Side-chain swaps in a minibinder for BolA

The starting design was a 65-residue helical minibinder that rested its first and third helices against BolA, a protein from Pseudomonadota. Every structure and outcome here was computed by a predictive model, with nothing measured at the bench.

The target: MTVIDEIRDRLAVLNPLSIEIEDDSALHAGHAGAKGGGGHYRMTMVSDAFIGKNTVARHRLIYGALGELMRTRIHALAIRALTAEEANTQPTRKEL

The starting binder: PDPAERAQERRLQAELTRDIREVLAELKAKGKGTKEKRRKLEELRKAGDVPEMARLNYELFQLTQ

The two are predicted to dock like this:
């Protein structure tokens, strides 16, 4: 089971409308960024669980669900945490 | 590297910078010292080191507990 599969499994408790995850480790191969193991990932997650929450609260929900993965399998996780409304109006989805 | 990937990286960097500054503001409001962490954020931002900025964000969240 891949780390991406484990991330998706853990985050299922937040009832995501979508989760897009990229493994960035290949883009940074040869850099001294992965001390102590763990990979580099970036993620865009859309969920109604984020409604009414600021960025700090949204990230707390994600980090809490991931639990030990953040200490073992994940060195760096760049998070975009959006509501459905925000995802529908984000420039990267609808720009031009 | 691909220009489209560079543009995506800069957008992600800007969003991470905003997010980290929000966590730093919460820590400061709770009376926690933030000067060293703000300096590290600026160093990482200037270097364009998105993975280490993301790692810093997680480390700061651990301090909010």
């Amino acid at each position: 089971m891949t780390v991406i599969d484990e991330i998706r499994d853990r985050l299922a408790v937040l009832n995501p409308l979508s989760i897009e995850i990229e493994d960035d480790s290949a883009l940074h191969a040869g850099h001294a960024g992965a001390k102590g193991g763990g990979g580099h990932y970036r993620m865009t997650m859309v969920s109604d669980a984020f409604i009414g929450k600021n960025t700090v609260a949204r990230h707390r929900l994600i980090y809490g669900a991931l639990g030990e993965l953040m200490r073992t399998r994940i060195h760096a996780l760049a998070i975009r945490a959006l509501t459905a409304e925000e995802a529908n109006t984000q420039p990267t989805r609808k720009e031009l | 590297p691909d220009p489209a990937e560079r543009a995506q990286e800069r957008r992600l960097q800007a969003e991470l910078t905003r997010d980290i500054r929000e966590v730093l503001a919460e820590l400061k409001a709770k009376g926690k010292g933030t000067k060293e962490k703000r300096r590290k954020l600026e160093e990482l931002r200037k270097a364009g080191d998105v993975p280490e900025m993301a790692r810093l964000n997680y480390e700061l969240f651990q301090l909010t507990q």

Helix 1 ran from BolA's strand residues Arg42 and Arg80 to the target helix carrying Thr55, Val56 and Arg60. Helix 3 reached from BolA's His28 past His75 to Tyr63. Each mutant was built on the best design so far, the incumbent, and compared with it.

The first mutant, D19K, replaced a helix 1 aspartate lying against BolA's Thr55 and His59. Predicted binding was far weaker than for the start. Lysine kept both neighbors, but the binder's Glu22 and Arg55 lost hydrogen bonds to the target. Either the added length or the reversed charge could have disturbed the fit.

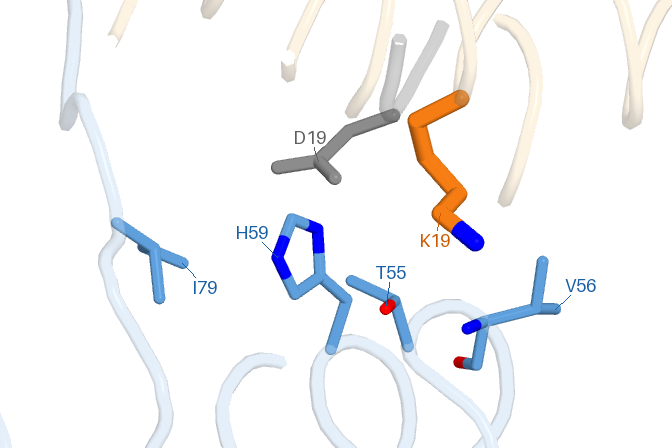
D19K beside BolA's Thr55 and His59, with the old side chain gray, the new one orange and target residues blue. Only one of the repeated predictions is pictured each time, with dashes for its possible hydrogen bonds; the text follows the consensus of the predictions, so the two can differ.

E26Q neutralized a helix 1 glutamate that formed a salt bridge with BolA's Arg60. Computed affinity declined steeply. Glutamine found no lasting contact and the binder adopted a different pose, suggesting that the negative charge had helped position it.

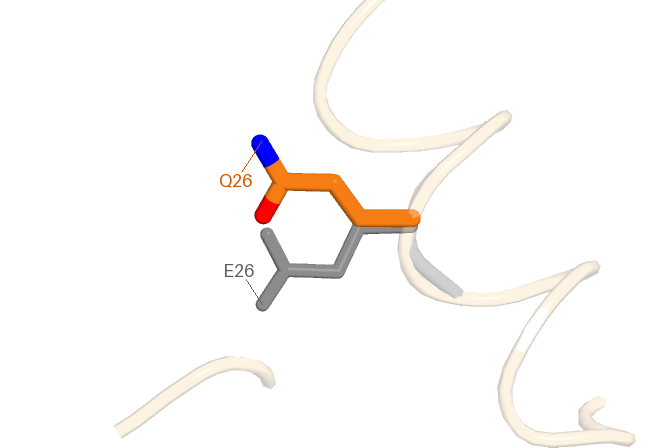
E26Q, with the old binder laid onto the new pose and no target residue near enough to draw.

V23D put an acid in place of the helix 1 valine touching BolA's Val56. Binding was predicted to drop sharply, and the binder could no longer be placed reliably. Pressing a carboxylate against a hydrophobic side chain probably cost it water without supplying a polar partner.

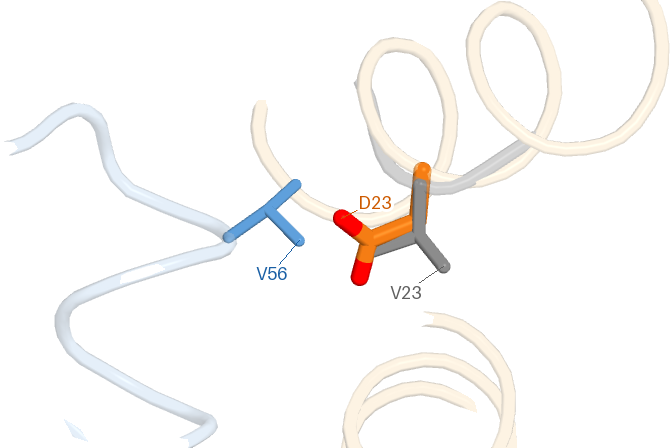
V23D laid onto the earlier pose, beside BolA's Val56.

The next mutant combined A54Y, R55I and Y58E in helix 3. Ala54 had touched the target's Leu77 and Ala78, Arg55 had hydrogen-bonded to its His75 backbone, and Tyr58 had rested on its Tyr63 and Met70. This was probably a much weaker binder than the incumbent, by prediction. No dependable pose emerged. Crowding, a lost hydrogen bond and a buried charge were all plausible causes, but could not be separated.

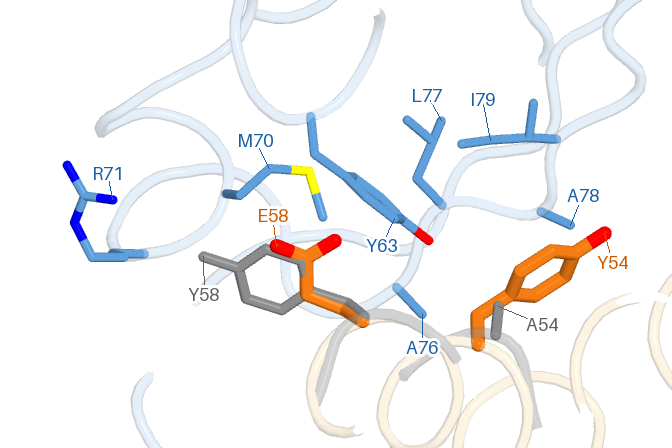
A54Y and Y58E laid onto the earlier pose, near BolA's Tyr63, Met70, Leu77 and Ala78.

L12T shortened a helix 1 leucine that leaned on BolA's Arg42, Ala78 and Arg80. Modelled binding strength rose, and this mutant became the incumbent. Threonine only grazed the target's Arg42 and Ala78. Elsewhere, the binder's Pro1 and Gln8 gained contacts, while its Glu9 lost a salt bridge and its Ala54 left its earlier partners. A smaller, polar residue may have let the helix settle better beside the arginines.

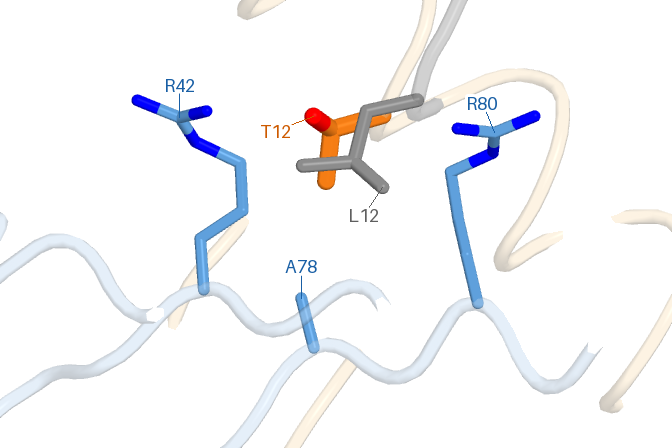
L12T near BolA's Arg42, Ala78 and Arg80.

Q65M changed the binder's terminal residue, which only brushed BolA's Arg60. Predicted affinity hardly moved, so the incumbent stayed. Methionine made no persistent contact, and although the binder's Asp49 and Glu52 picked up the target's His31, this brought no evident benefit.

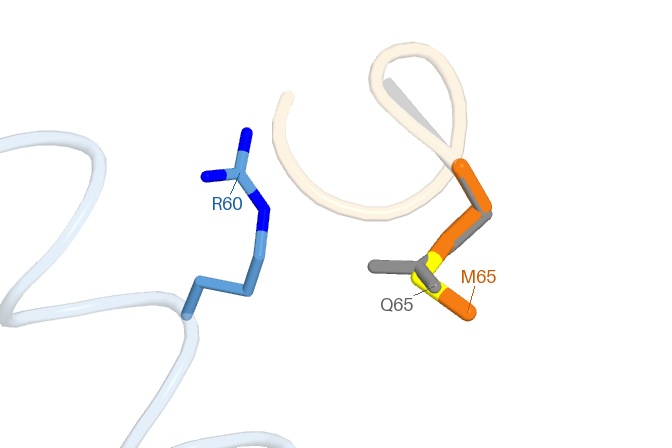
Q65M beside BolA's Arg60.

A54L enlarged the helix 3 alanine, which now sat against BolA's Ala76. Binding was expected to fall a long way. With no reliable pose there were no new contacts to read, but the likeliest explanation was too little room for leucine against the target's strand.

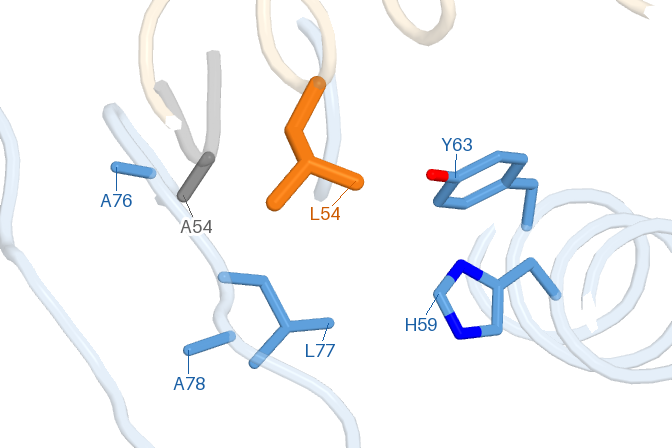
A54L among BolA's His59, Tyr63, Ala76 and Leu77.

N57Y replaced a helix 3 asparagine that hydrogen-bonded to BolA's His59 and Tyr63. The mutant was predicted to be much the weaker binder. Tyrosine touched both residues and kept the bond to His59, but the pose shifted, adding contacts along helix 3 and losing some near the binder's N-terminus. The ring probably needed more space than the original arrangement offered.

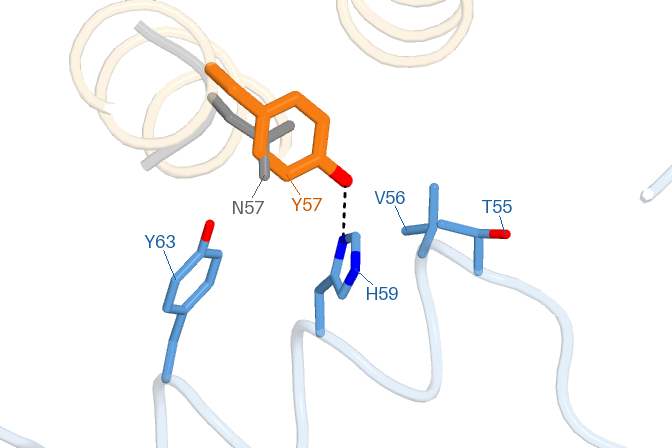
N57Y beside BolA's His59 and Tyr63.

E15Q, G33N and D49N came together. Glu15, in helix 1, had formed a salt bridge with BolA's Arg80, while the binder's loop residues Gly33 and Asp49 had no stable target contacts. Computed binding was stronger, and all three swaps were carried forward. Gln15 still lay against Arg80 without the salt bridge, Asn49 hydrogen-bonded to the target's Ala32 backbone, and Asn33 remained unengaged. The new bond may have helped, but no swap could be credited alone.

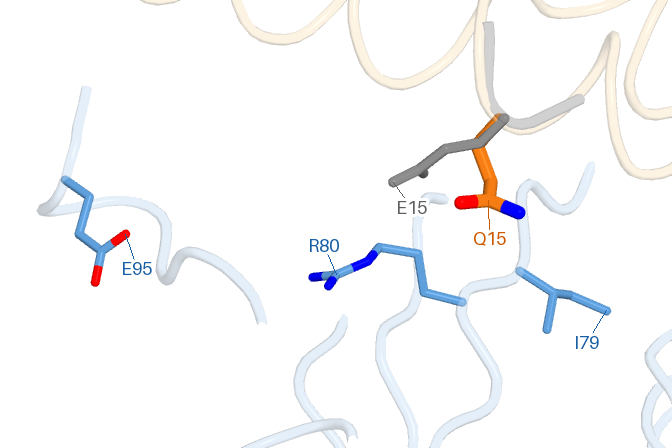
E15Q near BolA's Ile79, Arg80 and Glu95.

D19E lengthened the aspartate beside BolA's Thr55 and His59 by one carbon. Modelled affinity suffered a large decline. Glutamate touched the same pair, but the binder's Glu22 lost its hold on Thr55 and its Asn49 lost the bond to the target backbone. Since this swap kept the charge and lysine had also fared badly, the site seemed to need a short side chain.

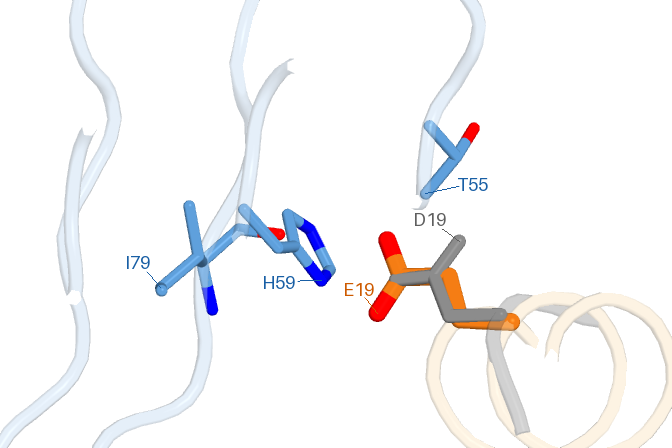
D19E beside BolA's Thr55, His59 and Ile79.

F61V trimmed a helix 3 phenylalanine resting on BolA's Tyr63. Binding was predicted to go up, making this the new incumbent. Valine nestled against the target's His59, Arg60 and Tyr63, and the binder's Arg55 gained a hydrogen bond to BolA's Ile74 backbone. A few contacts disappeared, including the bond from the binder's Asn49. The compact side chain perhaps allowed the helices to fit more closely.

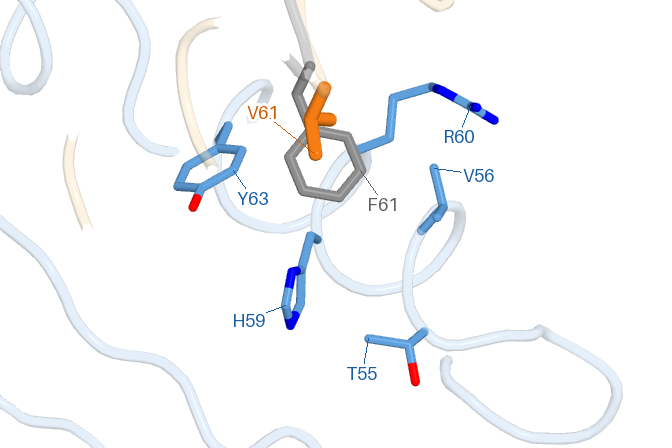
F61V among BolA's His59, Arg60 and Tyr63.

E9Q neutralized a helix 1 glutamate that touched BolA's Leu27, hydrogen-bonded to its His28 and sat near its similarly charged Asp24. The prediction was an equally good binder, and the incumbent stood. Glutamine kept only the hydrogen bond, so relief from repulsion may have offset the lost packing.

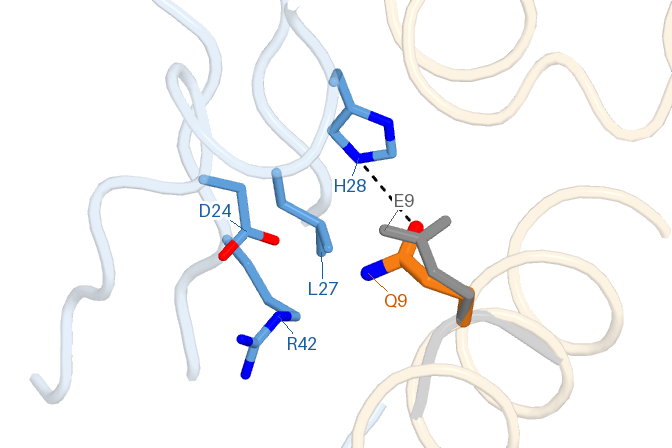
E9Q near BolA's Asp24, Leu27 and His28.

E26D shortened the glutamate that now lay on BolA's Val56 while pairing with its Arg60. Computed binding strength was level with the incumbent's, and the swap was not kept. Aspartate still touched Val56 but lost the salt bridge. Set beside E26Q, this suggested that a nearby negative charge mattered more than the direct bridge.

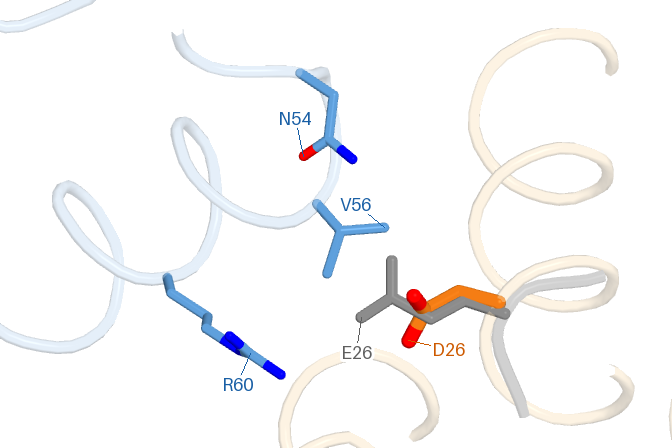
E26D near BolA's Asn54, Val56 and Arg60.

E9H returned to the glutamate facing BolA's Asp24, Leu27 and His28. Predicted affinity showed no real departure from the incumbent, which remained. Histidine only skimmed His28, hinting that the glutamate's contacts added little overall.

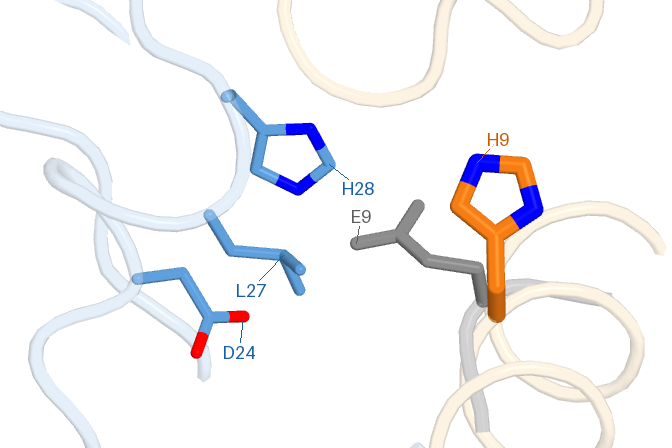
E9H beside BolA's Asp24, Leu27 and His28.

E9R reversed the charge facing those same three target residues. Binding was expected to stay flat, and glutamate was retained. Arginine found no steady partner, even in BolA's Asp24, and the binder's Glu5 lost touch with the target's Leu27. This position appeared largely indifferent to charge.

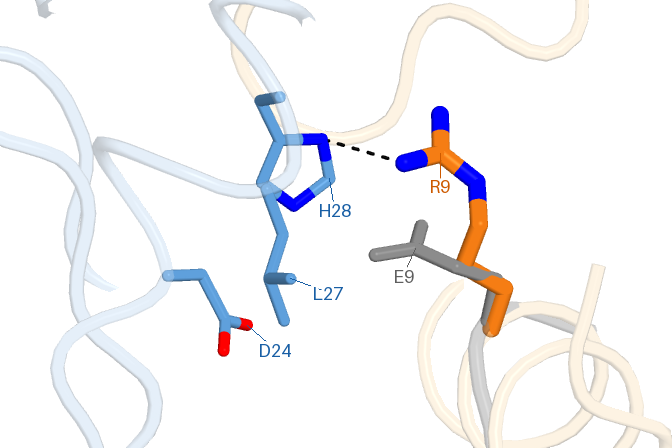
E9R near BolA's Asp24, Leu27 and His28.

N57Q extended the asparagine bonded to BolA's His59 and Tyr63. In the model it bound about as well as the incumbent, which was kept. Glutamine rested on His59 with neither hydrogen bond, and the binder's Asp19 lost contact with that histidine. Given the result with tyrosine, modest size probably counted for more here than the bonds.

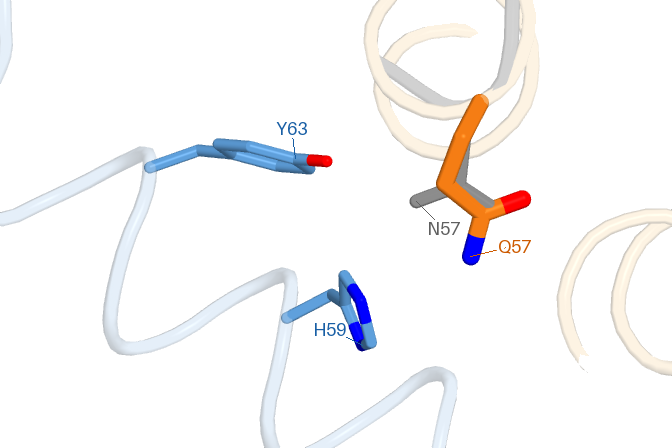
N57Q beside BolA's His59 and Tyr63.

The best design overall was the F61V mutant, which also carried L12T, E15Q, G33N and D49N. It had a confidently modelled interface and was predicted to bind far better than the start.

Its sequence: PDPAERAQERRTQAQLTRDIREVLAELKAKGKNTKEKRRKLEELRKAGNVPEMARLNYELVQLTQ

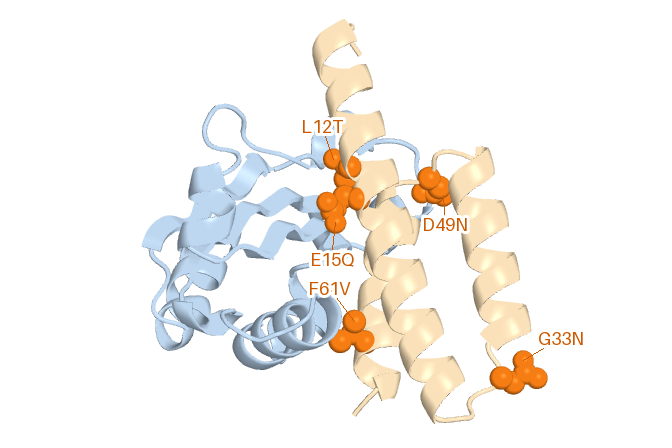
The final complex, with BolA pale blue, the binder pale orange and side chains that differ from the start as orange spheres.

The predictions favored a close fit against BolA's helix from Thr55 to Tyr63 and its strand around Ala76. On binder helix 1, that meant a short aspartate at 19, a hydrophobic valine at 23 and either acid at 26, with threonine preferred to leucine at 12. On helix 3, it meant a tiny alanine at 54, a modest amide at 57 and valine over phenylalanine at 61. The binder's Arg55 and Tyr58 supplied backbone hydrogen bonds and aromatic packing, though neither was tested alone, while positions 9 and 65 tolerated every swap tried. The changes to avoid, by these predictions, were extra length at 19, an acid at 23, loss of charge at 26 and bulk at 54 or 57.